The binder covers an open face of acylphosphatase, where several beta strands lie beside the loops of the C-terminal tail. This surface mixes exposed aromatic rings with amides and charged side chains. The binder is a nanobody, numbered sequentially along its chain, as is the target. All structures and binding effects described here come from computation, and none has been measured.

Target: MKAKTALFQTLFLYLLLLKATTMSEELLSVDYEVYGKVQGVFFRKYTQSEGKKLGLVGWVQNTPAGTVQGQLQGPASKVKQMQEWLRTTGSPQSRIIKAEFNNEKTIENLDFKDFKVAR

Starting nanobody and first parent: EVQLVESGGGLVQAGGSLRLSCAASGSTSDIYLMGWYRQAPGKQRVVVASITPRGRTAYSNSVKGRFTISRDNAKNTVYLQMNSLKPEDTAVYYCWLFTESNTQYWGQGTQVTVSS

Modelled complex:
Amino acid sequence: MKAKTALFQTLFLYLLLLKATTMSEELLSVDYEVYGKVQGVFFRKYTQSEGKKLGLVGWVQNTPAGTVQGQLQGPASKVKQMQEWLRTTGSPQSRIIKAEFNNEKTIENLDFKDFKVAR
Amino acid sequence: EVQLVESGGGLVQAGGSLRLSCAASGSTSDIYLMGWYRQAPGKQRVVVASITPRGRTAYSNSVKGRFTISRDNAKNTVYLQMNSLKPEDTAVYYCWLFTESNTQYWGQGTQVTVSS
């Protein structure tokens, strides 16, 4: 009874540690588009800076529709932090109405080596 | 300098198919990302699909399962296979790309009209 309980607790802790490690190594890719006063306010530069700070790769552009869009890739926890930044913060002079996210998926390999601003 | 030329647009009945092509020429050795956008009458230009150099694709929700983007790196050409077309797919379709030097380019557009 006690030996089976100790083995189960040890295996359970090991599985929790393994699961946590696996989740921290999971890479995500997500597409984004940000609506509001997001052009002419250095939004792309701040997006690049924040993405690099979080260790993310991808790209950002201004669209003809007046939005900012791109792709983000990296560790899942960092992608989620970047999504929150895009929803709530942005550049100092921006005013975000909404951020949309699409094509969120787990990836095995990054598609980009940097975080680029399309000009 | 990069030049983009779209082709393959036209008139098609609902449920039909079209294949768009976009050939990139000029300084094309450093293409970073390619894709398609569309602009319906009275609407904003929105993303349809994109493809990375490794071949990873992404689609808008409105076209998933119906459209397929692909590329031929040797020809610097991107394709959009459009199946099960609907009247709401009617738009001018623009080829787009973005280079390692951070410059983006747009094509002139090709009209796709889907009749009911």
């Amino acid at each position: 009874m006690k030996a089976k309980t100790a083995l189960f607790q040890t295996l359970f802790l090991y599985l929790l540690l393994l699961k946590a490690t696996t989740m921290s190594e999971e890479l995500l890719s997500v597409d984004y588009e940000v609506y509001g006063k997001v052009q002419g306010v250095f939004f792309r530069k701040y997006t690049q800076s924040e993405g690099k700070k979080l260790g993310l790769v991808g790209w950002v552009q201004n669209t003809p529709a007046g939005t900012v869009q791109g792709q983000l890739q990296g560790p899942a926890s960092k992608v989620k932090q970047m999504q929150e930044w895009l929803r709530t913060t942005g550049s100092p002079q921006s005013r975000i109405i909404k951020a949309e996210f699409n094509n969120e998926k787990t990836i095995e390999n990054l598609d980009f080596k940097d975080f680029k601003v399309a000009r | 300098e990069v030049q983009l030329v779209e082709s393959g647009g036209g008139l098609v009945q609902a449920g039909g198919s079209l294949r768009l092509s976009c050939a990139a020429s000029g300084s094309t050795s450093d293409i970073y990302l390619m894709g398609w956008y569309r602009q319906a009458p009275g609407k904003q230009r929105v993303v349809v699909a994109s493809i990375t150099p490794r071949g990873r694709t992404a689609y808008s929700n409105s076209v998933k399962g119906r459209f397929t983007i692909s590329r031929d790196n040797a020809k610097n050409t991107v394709y959009l296979q459009m199946n099960s077309l609907k009247p709401e797919d009617t738009a001018v379709y623009y080829c787009w790309l973005f280079t390692e030097s951070n410059t983006q380019y747009w094509g002139q557009g090709t009209q796709v009209t889907v009749s009911s």

Y32K+N102L is predicted to be severely damaging. In the parent, CDR1 Tyr32 lies against the target's Phe112 and Lys116, while CDR3 Asn102 touches target Val117 and pairs backbone to backbone with Arg119. The candidate has no reliable pose. A lysine beside Lys116 could be repelled, but either edit may be responsible.

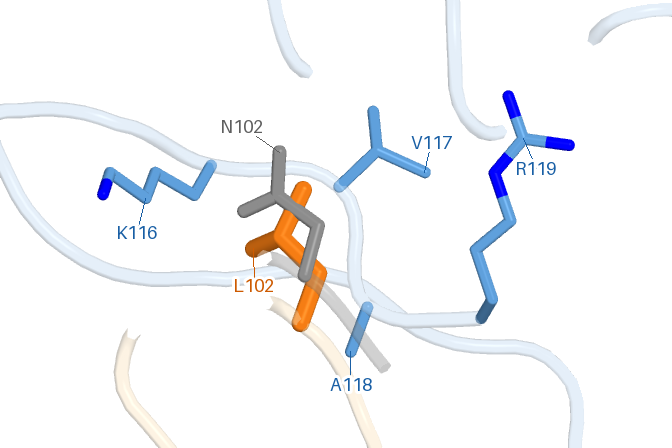
N102L near Lys116, Val117 and Arg119, with the old side chain gray, the new one orange and target residues blue. Here and below, any dashes link polar atoms that lie close in one sampled model; the text goes by what most predictions agree on, which may be fewer bonds.

With N102L+Q104Y, computed binding goes down sharply and the placement becomes uncertain. The parent's Gln104, also in CDR3, only grazes target Gln61, Asn62, Ala118 and Arg119. Leu102 has now featured in two losses, suggesting that a purely hydrocarbon side chain is a poor neighbor for the target's charged end.

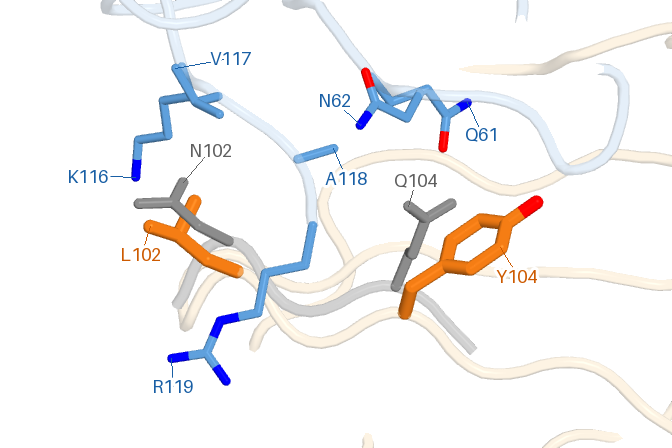
N102L+Q104Y with target Gln61, Asn62 and Lys116 through Arg119.

Y32F+S50G is predicted to be very harmful. It removes the hydroxyl of Tyr32 and the side chain of CDR2 Ser50, which just reaches target Gln71. Such modest contacts do not explain why the complex loses a dependable pose.

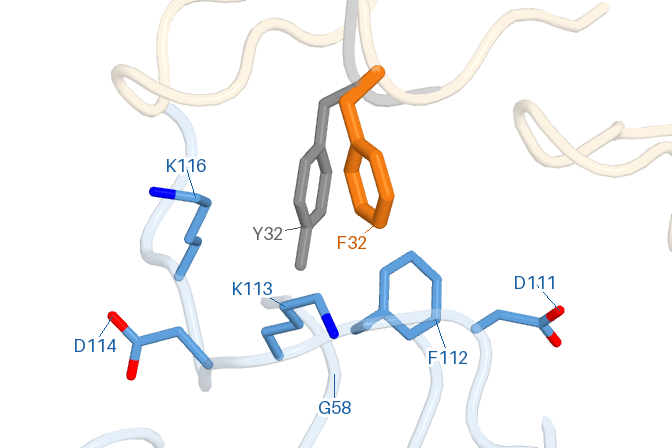
Y32F, laid onto the parent's pose, near target Phe112 and Lys116.

Computed binding also falls steeply for Y32L+L33Y, with no trustworthy arrangement of the chains. The parent's Leu33 rests on target Trp59. A tyrosine might crowd that ring, although the smaller side chain next door at 32 confounds the comparison.

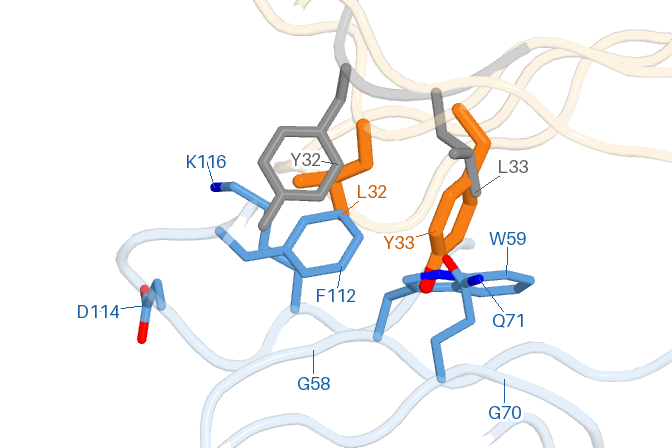
Y32L+L33Y, laid onto the parent's pose, with target Trp59, Gln71, Phe112 and Lys116.

T52R+R56G is predicted to be highly damaging. In the parent's CDR2, Thr52 contacts target Asp111 and Phe112. Arg56 lies along Ile107, hydrogen-bonds to the backbone of Asn109 and forms a salt bridge with Asp111. Glycine can do none of this, and since the candidate finds no clear pose, an arginine at 52 appears unable to compensate.

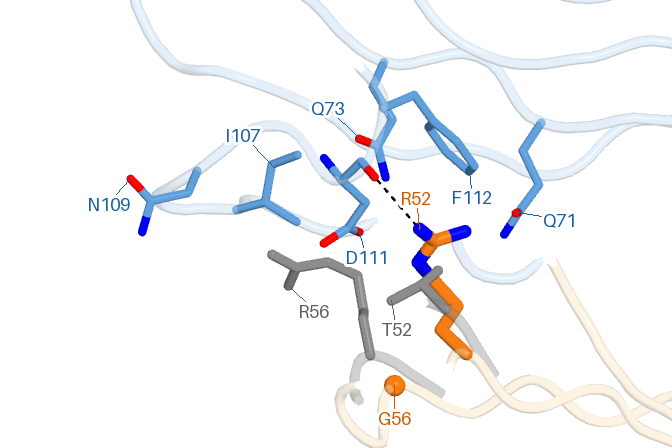
T52R+R56G with target Ile107, Asn109, Asp111 and Phe112.

For F98K+E100V, computed binding drops heavily and the pose is unresolved. CDR3 Phe98 normally sits against target Trp59, Lys116, Val117 and Ala118, and Glu100 makes a salt bridge and a backbone hydrogen bond with Lys116. The edits put a positive charge on a largely nonpolar patch and remove a negative one beside Lys116, both plausible costs.

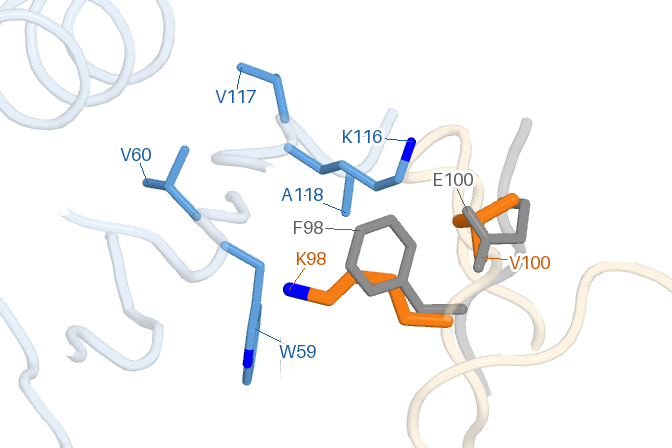
F98K+E100V, laid onto the parent's pose, with target Trp59, Lys116, Val117 and Ala118.

T52N+F98V is predicted to be strongly harmful, leaving no credible pose. Asparagine brings a polar amide toward target Phe112, and valine may be too short to reach across Trp59 and Ala118 as Phe98 does.

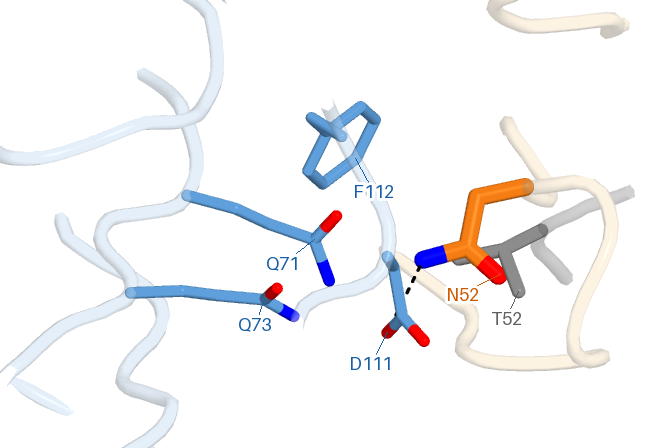
T52N with target Gln71, Gln73, Asp111 and Phe112.

Y32N+F98Y sends computed binding far down. The binder gives up the ring that covers target Phe112 and gains a hydroxyl near Trp59 and Ala118. Both contacts would become more polar, which may be why no settled complex emerges.

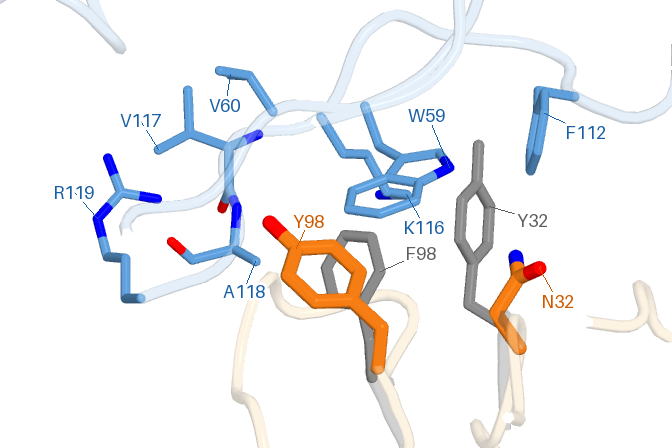
Y32N+F98Y, laid onto the parent's pose, with target Trp59, Phe112 and Lys116 through Arg119.

R54G+N102T is predicted to be tolerated, with no real gain. CDR2 Arg54 only brushes target Leu110 and Asp111 in the parent, so glycine has little to lose. Thr102 keeps the backbone bond to Arg119 and the contact with Val117, and also touches Lys116. A small polar residue seems compatible with this backbone pairing. The parent is unchanged.

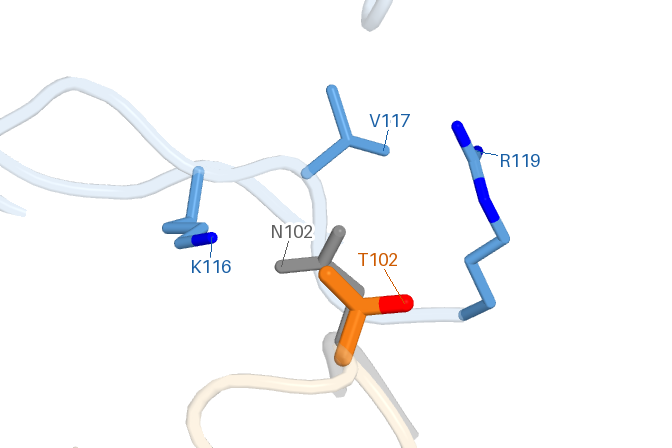
N102T with target Lys116, Val117 and Arg119.

Y32H+T52S is predicted to be very damaging, and its pose is uncertain. Both positions contact target Phe112 in the parent. Histidine offers a smaller, more polar ring and serine lacks threonine's methyl group, so the pair probably offers Phe112 too little nonpolar surface.

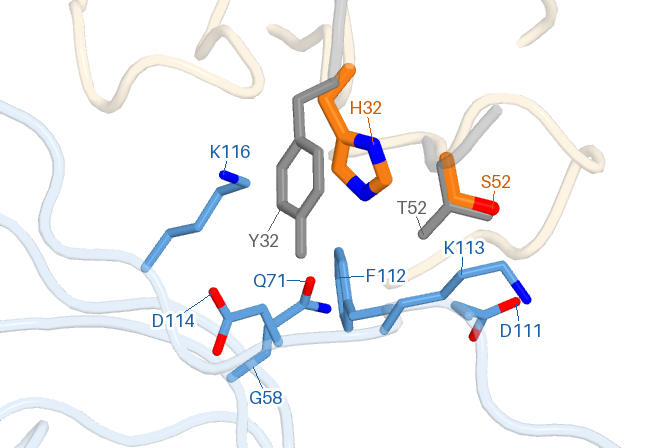
Y32H+T52S, laid onto the parent's pose, with target Asp111, Phe112 and Lys116.

Computed binding holds level with Y32F+S50F. Phe32 retains target Phe112 and Lys116 and adds Trp59. Phe50 reaches Asp31, Trp59 and Gln71, and the binder's Arg54 settles against Asp111. These extra contacts do not displace the parent. The comparison does suggest that Gly50, more than the missing hydroxyl at 32, is the trouble in Y32F+S50G.

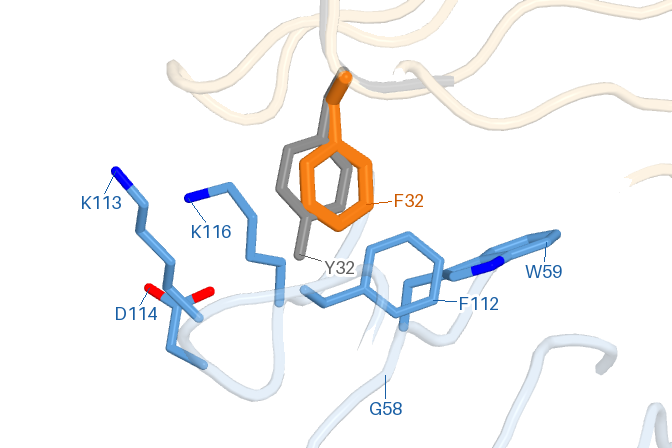
Y32F with target Trp59, Phe112 and Lys116.

Y32L+T52V is predicted to be advantageous and becomes the parent. Leu32 keeps the contact with target Lys116 but loses the one with Phe112. Val52 meets Asp111 and Phe112 just as threonine did, with a methyl in place of the hydroxyl. A better nonpolar match to Phe112 is a reasonable inference, though the credit cannot be divided between the edits. Since Leu32 is acceptable here, Tyr33 becomes the likelier problem in Y32L+L33Y.

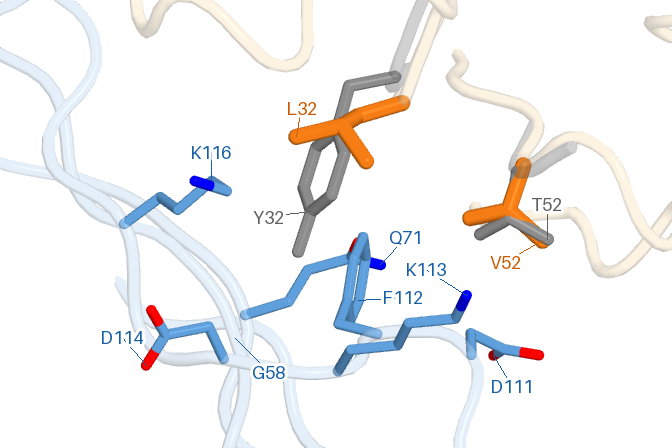
Y32L+T52V with target Asp111, Phe112 and Lys116.

Against this new parent, Y59F+F98Y is predicted to be severely harmful and yields no reliable pose. CDR2 Tyr59 bonds to target Asn103 through its backbone, which phenylalanine should preserve. Suspicion therefore falls on Tyr98, whose hydroxyl may find neither room nor a partner around Trp59 and Ala118.

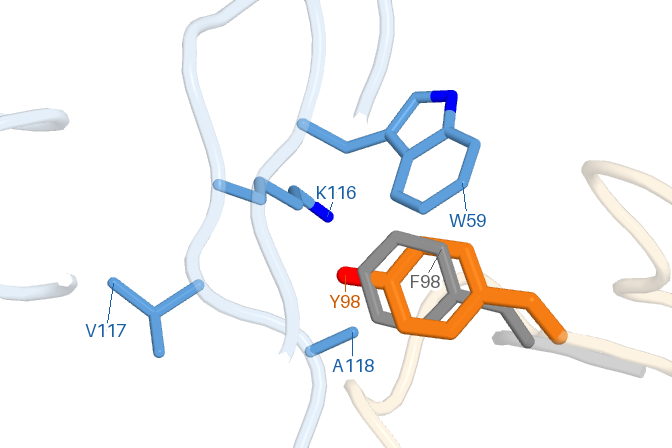
F98Y with target Trp59, Lys116, Val117 and Ala118.

F98L+N102S is predicted to be harmless but no improvement. Leu98 holds target Trp59 and Ala118 while releasing Lys116 and Val117, so an aromatic ring appears dispensable here. Ser102 keeps only the backbone bond to Arg119, dropping the parent's contact with Lys116. Elsewhere in the binder, Leu32 reaches Phe112 and Glu100 loses its salt bridge.

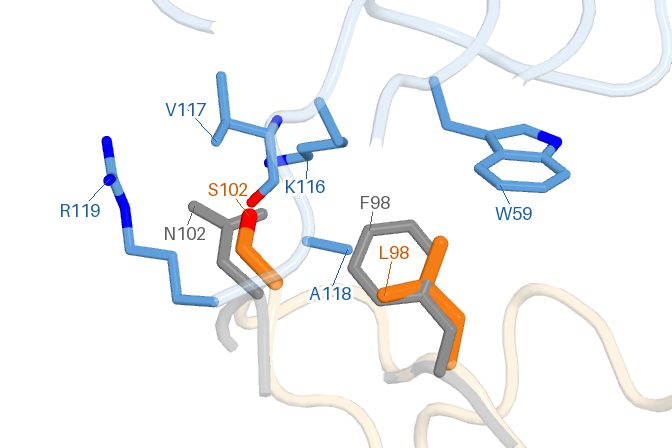
F98L+N102S with target Trp59 and Lys116 through Arg119.

With F98L+N102E, computed binding goes up, and both edits carry forward into a new parent. Leu98 again contacts target Trp59 and Ala118. Glu102 preserves the backbone pairing with Arg119 and adds a salt bridge to it, hydrogen-bonds to Gln48 and the Val117 backbone, and lies against Lys116, Val117 and Arg119. This candidate differs from the previous one only at 102, so glutamate accounts for the advantage over serine, probably by combining reach with complementary charge.

Smaller shifts accompany it. The binder's Leu32 gains Phe112, Val47 replaces Tyr37 in packing against Gln69, and Ala58 leaves Asn103. Glu100 again loses its salt bridge to Lys116, which therefore seems optional.

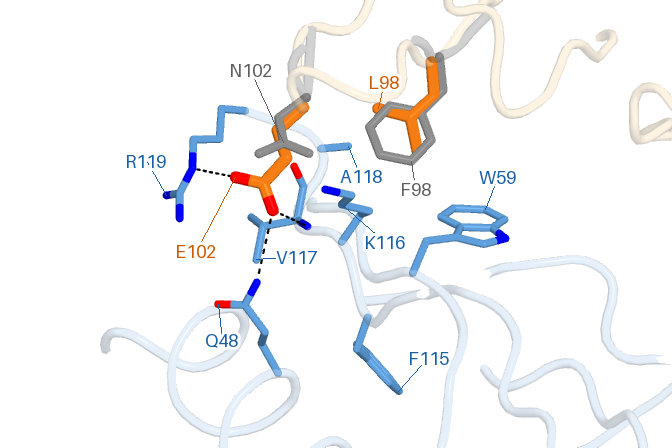
F98L+N102E with target Gln48, Trp59 and Lys116 through Arg119.

V52T+L98Y is predicted to be highly damaging, with no convincing pose. It restores a hydroxyl beside target Asp111 and Phe112 and replaces the leucine on Trp59 and Ala118 with a longer, polar-tipped ring. The starting design holds its pose with Thr52, whereas every candidate with Tyr98 loses it, making tyrosine the more likely cause.

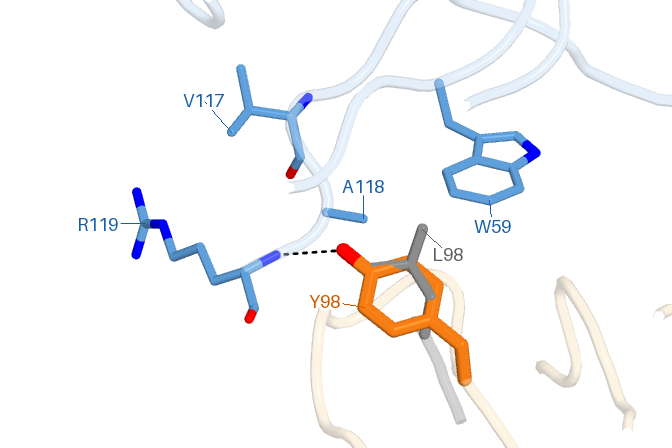
L98Y with target Trp59, Val117, Ala118 and Arg119.

L33I+V52L leaves computed binding about where it was. Ile33 stays on target Trp59 and adds Phe112, while Leu52 keeps valine's contacts with Asp111 and Phe112. The binder's Ala58 regains Asn103 and Glu100 recovers its salt bridge, but Val47 and Trp96 no longer pack against Gln69 and Gln61, respectively. Both edited positions seem to accept related aliphatic shapes, and the parent stays.

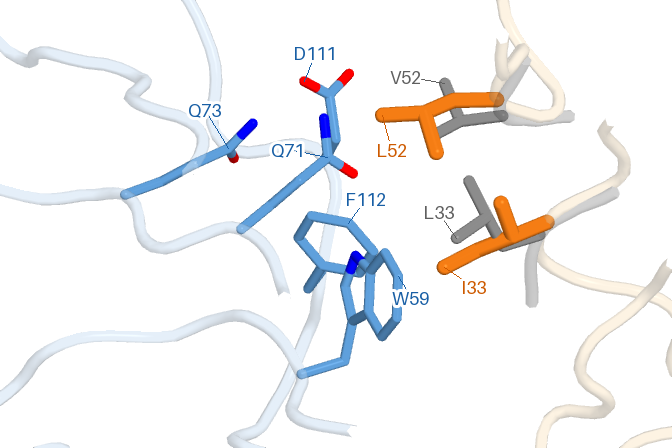
L33I+V52L with target Trp59, Gln71, Asp111 and Phe112.

The best design overall carries Y32L+T52V+F98L+N102E. Its interface is modelled with confidence, and its predicted binding is far better than that of the start.

Final nanobody: EVQLVESGGGLVQAGGSLRLSCAASGSTSDILLMGWYRQAPGKQRVVVASIVPRGRTAYSNSVKGRFTISRDNAKNTVYLQMNSLKPEDTAVYYCWLLTESETQYWGQGTQVTVSS

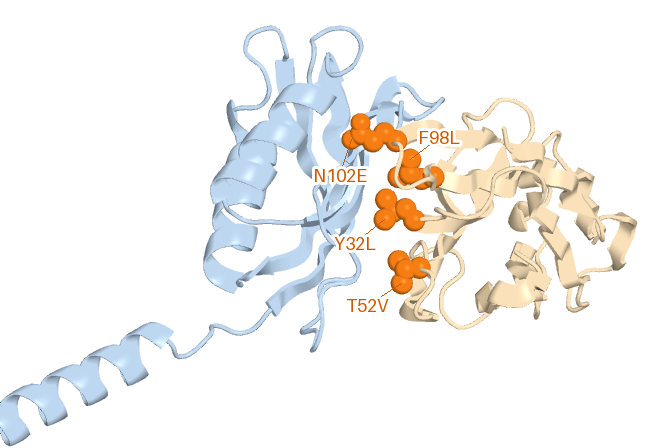
The whole final complex, with the target pale blue, the binder pale orange and the side chains that differ from the start as orange spheres.

For this target, the predictions favor moderately sized nonpolar side chains over Trp59 and Phe112: leucine at binder positions 32 and 98, leucine or isoleucine at 33, and valine or leucine at 52. Around that center they favor complementary charges, most clearly Glu102 against target Arg119, with the backbone pairing intact. Arg56 is worth keeping opposite target Asp111, which Arg54 also bridges in the final model. The binder's Tyr37 and Trp96 engage target Gln69 and Gln61, and its Thr57, Tyr59, Asn61 and Lys64 bond to the target stretch from Asn102 to Lys105, although these contacts go largely untested.

The predictions argue most consistently against tyrosine at 98 and leucine at 102. They also caution against lysine or valine at 98, lysine, asparagine or histidine at 32, arginine, asparagine or serine at 52, tyrosine at 33, and glycine at 50 or 56. Each of these appears only alongside a second edit, so its individual cost remains uncertain.